Sequence variants of a minibinder against a Flavobacteriales EAL domain-containing protein

The binder covers a mixed surface on its target, an EAL domain-containing protein from Flavobacteriales. One part is largely helical and polar, with lysine, arginine, glutamine and aspartate side chains, and meets the binder's strands and loops. The other, richer in nonpolar residues, lies mainly against the binder's second helix.

Target sequence: MDKSKKSIVREIAQELDCGNECYYNFKTSEILAIPNLSQIFDEEEFKESFKESLKKLKKYKADFIKIEILESFESFKIMERFVEQVTDAKLQVELENILANKKPFQNFKQKIDHSNFRQSWFEFKQIELERIVENQLK

Starting minibinder, 76 residues: MDKEIKELVEFLKEKGFSKVEVVEEDGKYSLYIYIPGYDLDPDSDEGYLNIDASSEESAKRILENIIKAYLAAKKR

Predicted structure:
Amino acid sequence: MDKSKKSIVREIAQELDCGNECYYNFKTSEILAIPNLSQIFDEEEFKESFKESLKKLKKYKADFIKIEILESFESFKIMERFVEQVTDAKLQVELENILANKKPFQNFKQKIDHSNFRQSWFEFKQIELERIVENQLK
Amino acid sequence: MDKEIKELVEFLKEKGFSKVEVVEEDGKYSLYIYIPGYDLDPDSDEGYLNIDASSEESAKRILENIIKAYLAAKKR
Repeated sequence: MDKSKKSIVREIAQELDCGNECYYNFKTSEILAIPNLSQIFDEEEFKESFKESLKKLKKYKADFIKIEILESFESFKIMERFVEQVTDAKLQVELENILANKKPFQNFKQKIDHSNFRQSWFEFKQIELERIVENQLK
Repeated sequence: MDKEIKELVEFLKEKGFSKVEVVEEDGKYSLYIYIPGYDLDPDSDEGYLNIDASSEESAKRILENIIKAYLAAKKR
């Protein structure tokens, strides 16, 4: 199945947003996503759950390009850039305070998800992720 | 919210995952999942799974993958 480059970038960005490590096969256009659950389970337990995908990566490693996930610093910068665009002054101040304090990722998500800017945040984040993926596939 | 997603959420709750919540609006899913018994630093997001899904299928896959890993851990 042939996929357009735009569709591939979009799919990879969505996998990254789901917290998956993503690998792209430039010969077949296959996208292989492996959940990053190391925070929950030790490495041996994780490997057993997804061993078929890991075997494929090992067998065809020369054909796969790893798409790097965002580090926490990079994710934080995306949130900061979005907050600069928030047109509700009260919400903007609240989000700025959230980012300056404890547990910024979970508190930002909680606040934005219960606001009128939830859809705008999803759209902004998707565009940023697609740009990052495009740069890695050049 | 899809019945299948609700069933997967209830399964995680039965297994002791705290604060398992899925919020759906306009086909976008916000998943709030905390690891049970994890020693959370009050200053950090450690133990929090920050997950969003742009479709029902992605949300199902995320929940299923967490369950798969959990069940594999139980086999050990």

All structures and effects on binding described here are computed, not measured. Each variant is made from the running best, initially the starting design, and compared with it. Changes always refer to binder residues.

1. D52P/R61D/Y70G alters strand 3 and helix 2. Binder D52 forms salt bridges with target K109 and K125, binder R61 pairs with target E15, and binder Y70 rests on target F41. The result is a large predicted loss, and the binder can no longer be placed reliably. Removing salt bridges, putting an acid near E15 and stripping away an aromatic ring could each contribute, but their effects cannot be separated.

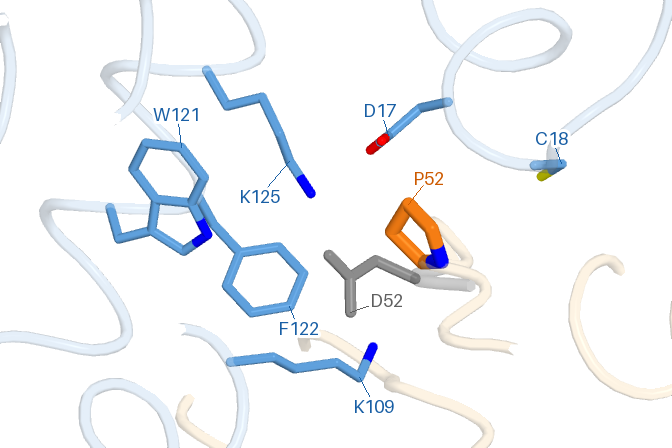
D52P, with the variant laid onto the earlier pose, showing the old side chain in gray, the new in orange, and target residues including K109, F122 and K125 in blue. Throughout, dashed lines are the polar contacts of just the one model drawn; only those that persist from model to model count as bonds in the text.

2. R61K exchanges the helix 2 arginine that pairs with target E15 for another basic residue. The change is predicted to be damaging. The lysine makes no lasting contact with the target, which suggests that the salt bridge depends on the reach and shape of arginine's guanidinium group as well as its charge.

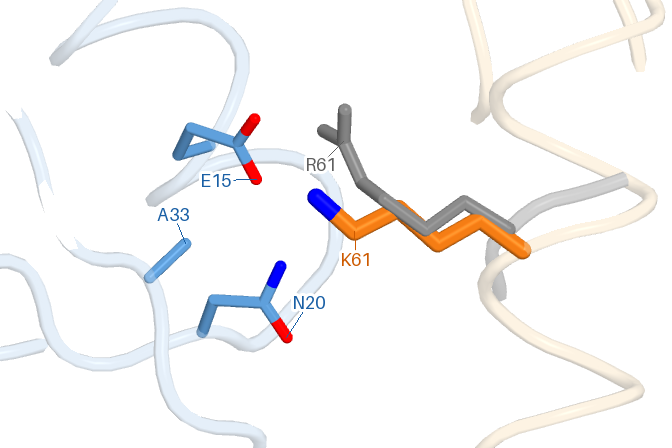
R61K beside target E15, N20 and A33.

3. N65I replaces a helix 2 asparagine that lies against target P35 and F50. A large predicted loss follows, with no dependable model of the complex. Although these target neighbors are nonpolar, isoleucine branches close to the backbone and may fit poorly in the space that asparagine occupies.

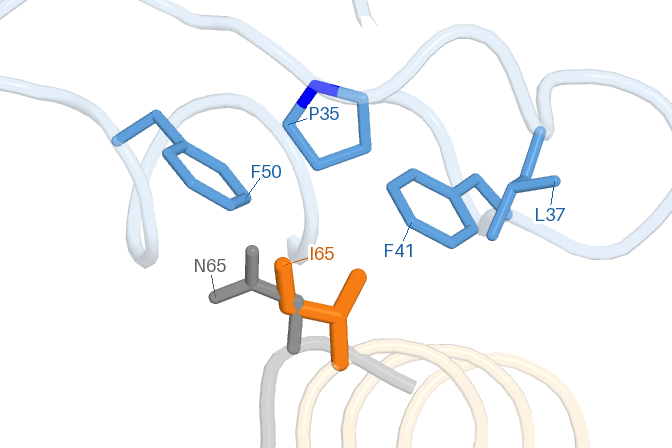
N65I among target P35, L37, F41 and F50.

4. L31H/I35K changes a strand 2 leucine that only grazes target K109 and a loop isoleucine that contacts target Q39 and I40. The pair gives a predicted gain and becomes the running best. Binder K35 still touches I40, while H31 has no stable target partner. Elsewhere, binder L49, N50 and I66 gain contacts with target Q39, K109 and F41, respectively, and binder D45 loses some of its own. The benefit may come from this resettling, and neither change can be credited alone.

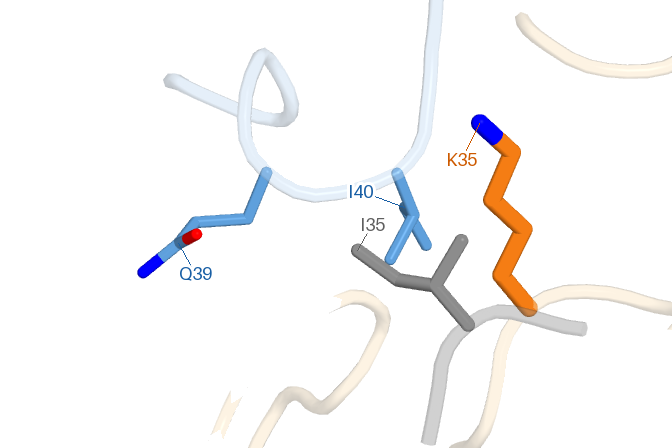
I35K next to target Q39 and I40.

5. E25M replaces a strand 1 glutamate whose backbone hydrogen-bonds to target R118. It is predicted to be severely damaging, and the binder's position becomes uncertain. A backbone bond does not by itself explain a side-chain preference, though the negative charge may help hold this strand near the arginine.

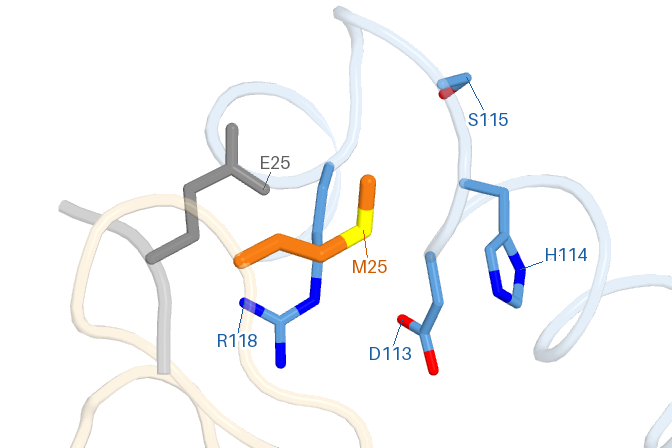
E25M with target D113, H114, S115 and R118.

6. R61Y puts an aromatic residue in place of the arginine bridging to target E15. This variant shows a predicted loss. Like lysine, tyrosine finds no persistent partner on the target, consistent with the arginine salt bridge being the useful feature of this position.

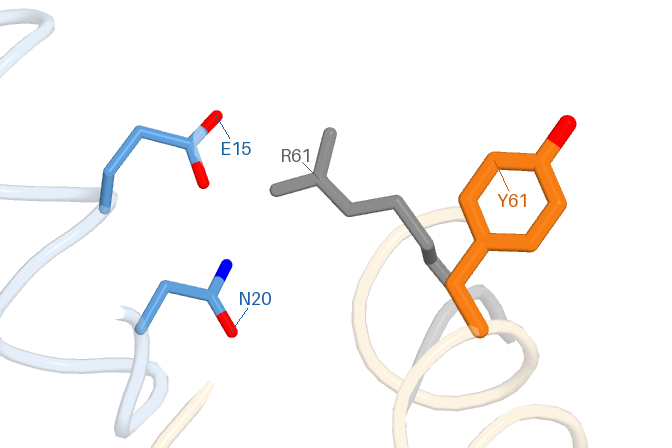
R61Y near target E15 and N20.

7. I62V shortens a helix 2 side chain that sits against target C18. The change is predicted to be advantageous and is carried forward. Valine keeps the C18 contact. Binder F17 now meets target I40, binder E25 leans on target R118, and the backbone of binder H31 bonds to target K109, while binder N50 and I66 give up some packing. The smaller side chain may let the surrounding interface settle differently.

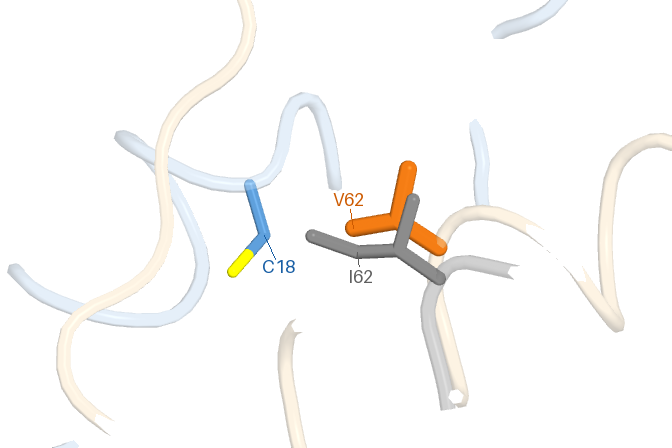
I62V against target C18.

8. K28G/Y34L alters strand 2 and the loop beyond it. Binder K28 lies along target F122 and bonds through its backbone to target R118, and binder Y34 touches and hydrogen-bonds to target Q106. The predicted loss is large, and no trustworthy arrangement of the complex emerges. Glycine may loosen the strand and forfeit packing, and leucine lacks a hydrogen-bonding side chain, so either or both could be responsible.

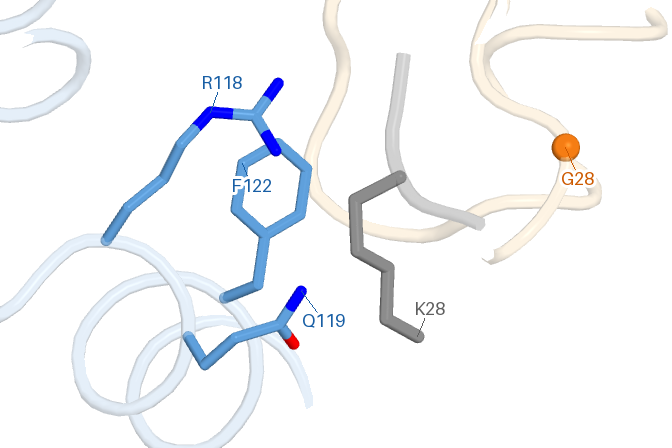
K28G, with the variant laid onto the earlier pose, beside target R118, Q119 and F122.

9. Y48F/I51V/V62I combines conservative changes. Binder Y48, in a loop, contacts target F105 and Q106 and hydrogen-bonds to target K109. Binder I51, in strand 3, touches target C18 and G19, and binder V62 also touches C18. A predicted gain makes this the running best. F48 retains the ring contacts without the hydrogen bond, V51 keeps C18 and a backbone bond to K109, and I62 stays on C18. Because V62I undoes an earlier gain, the benefit plausibly comes from position 48 or 51, although no variant isolates it.

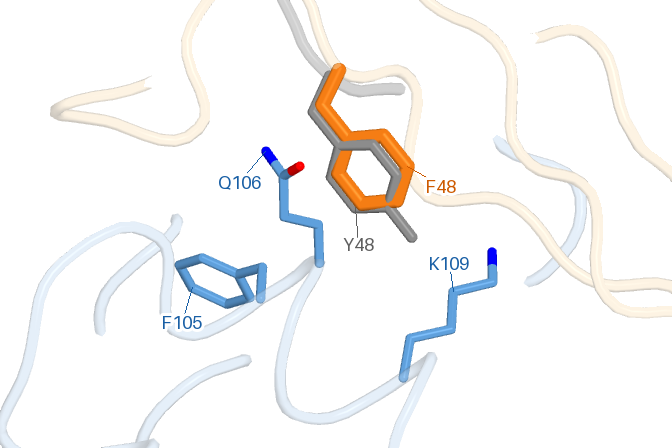
Y48F with target F105, Q106 and K109.

10. Y32K replaces a strand 2 tyrosine that lies across target K109 and Q110, hydrogen-bonding to their backbone and to target D113. The change is predicted to be strongly damaging. Lysine only brushes Q110 and forms no salt bridge with D113. The site appears to need tyrosine's broad ring and hydroxyl more than a complementary charge.

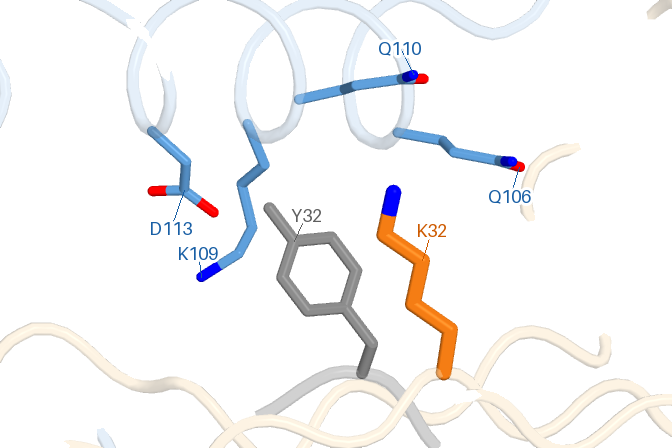
Y32K facing target Q106, K109, Q110 and D113.

11. P42A changes a loop proline in marginal contact with target K102 and K103. It yields a predicted gain and joins the running best. Alanine itself scarcely reaches K103, but binder Y38 gains a hydrogen bond to target Q106, and the backbone of binder L40 gains one to K103. Releasing proline's constraint probably lets the loop adjust to the target.

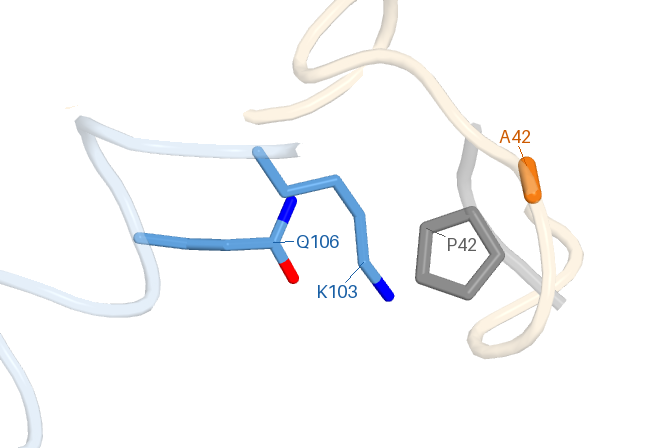
P42A near target K103 and Q106.

12. Y34D/A42P/V51L changes the tyrosine bonded to target Q106, the alanine at the edge of target K103, and the valine on target C18. Together they are predicted to be damaging. Binder D34 hardly reaches Q106, and binder L51 leaves C18 while keeping its backbone bond to target K109. Binder P42 makes a backbone bond to K103, but the bonds from binder Y38 and L40 disappear. Restoring proline probably accounts for some of the loss, and the other changes may add to it.

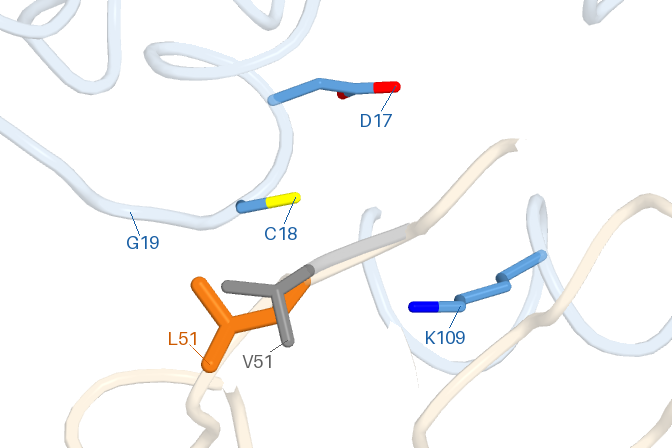
V51L among target D17, C18, G19 and K109.

13. I62F introduces a ring at the helix 2 position that contacts target C18. The outcome is a predicted loss. Despite its size, phenylalanine makes only glancing contact with target C18 and L37. Since valine and isoleucine both sit against C18, the site seems to suit a compact aliphatic side chain.

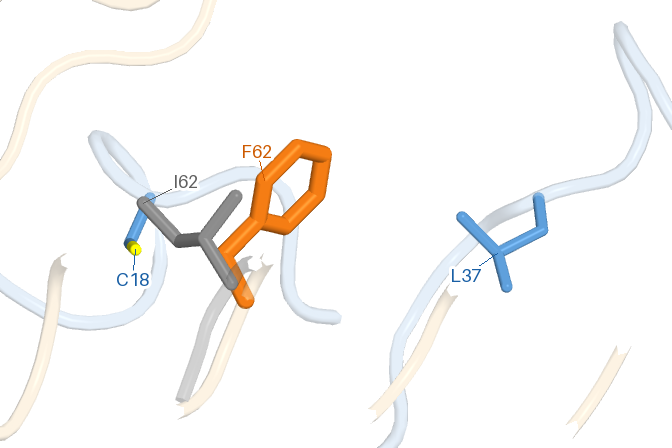
I62F beside target C18 and L37.

14. D52L replaces the strand 3 aspartate that bridges to target K109 and K125, touches target F122 and lies near the like-charged target D17. A large predicted loss results. Leucine rests against K109 and makes a backbone bond to K125, but the salt bridges are gone, and binder E25 and S30 lose their bonds to target R118. Pairing with the lysines appears to outweigh any repulsion from D17.

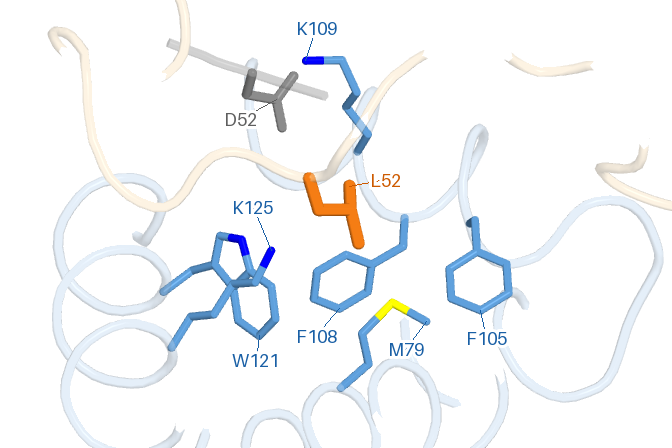
D52L, with the old binder laid onto the new pose, among target residues including F105, K109, W121 and K125.

15. N65V places a small nonpolar residue where asparagine meets target P35 and F50. This is predicted to be highly damaging and leaves the docking unresolved. Valine shares isoleucine's branching and lack of polarity, so either shape or the missing amide could underlie both results.

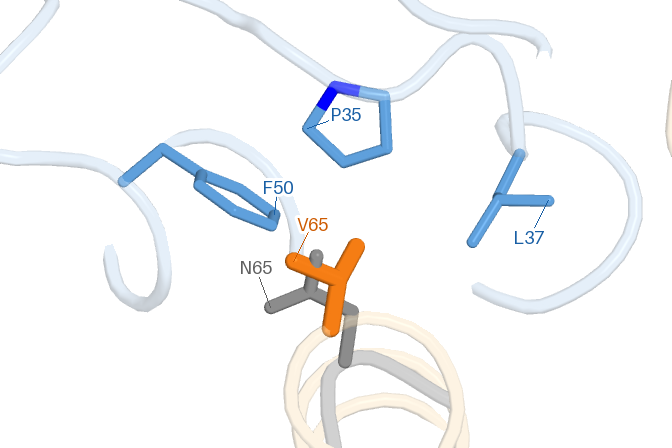
N65V with target P35, L37 and F50.

16. H31G/V51F/N65S changes the histidine whose backbone bonds to target K109, the valine on target C18, and the asparagine against target P35 and F50. The combination brings a large predicted loss. Binder F51 and S65 keep their predecessors' partners, whereas G31 only skims K109, and binder V23, S30 and Y32 each lose hydrogen bonding to the target. Glycine may unsettle the sheet, but the bulkier F51 or shorter S65 could also matter.

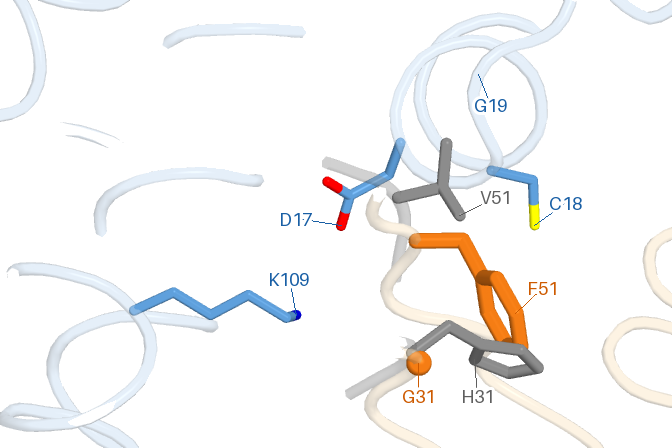
V51F and H31G near target D17, C18, G19 and K109.

The best design overall is variant 11, which differs from the start by L31H/I35K/P42A/Y48F/I51V, with position 62 back at isoleucine. It shows a large predicted gain over the start, and its interface is modelled with confidence.

Final sequence: MDKEIKELVEFLKEKGFSKVEVVEEDGKYSHYIYKPGYDLDADSDEGFLNVDASSEESAKRILENIIKAYLAAKKR

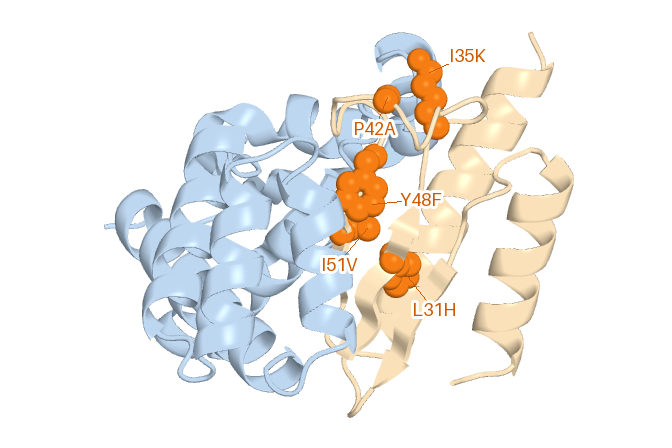
The whole final complex, with the target in pale blue, the binder in pale orange, and side chains that differ from the start as orange spheres.

On the polar part of this target, the predictions favor an aspartate at binder position 52 to pair with target K109 and K125, a tyrosine at 32 to span target K109, Q110 and D113, and a glutamate at 25 near target R118. Along helix 2, they favor arginine at 61 for target E15, valine or isoleucine at 62 for target C18, and asparagine at 65 against target P35 and F50. Binder I66, A69 and Y70 cover target F41 in the model, though none is varied alone.

Alanine is preferred to proline at binder position 42. Binder H31 with K35, and F48 with V51, are supported only as parts of combinations. The predictions disfavor nonpolar replacements at 25, 52 and 65, lysine at 32, lysine or tyrosine at 61, and phenylalanine at 62. Glycine or proline in the contacting strands also looks unfavorable, although that evidence comes only from variants with several changes.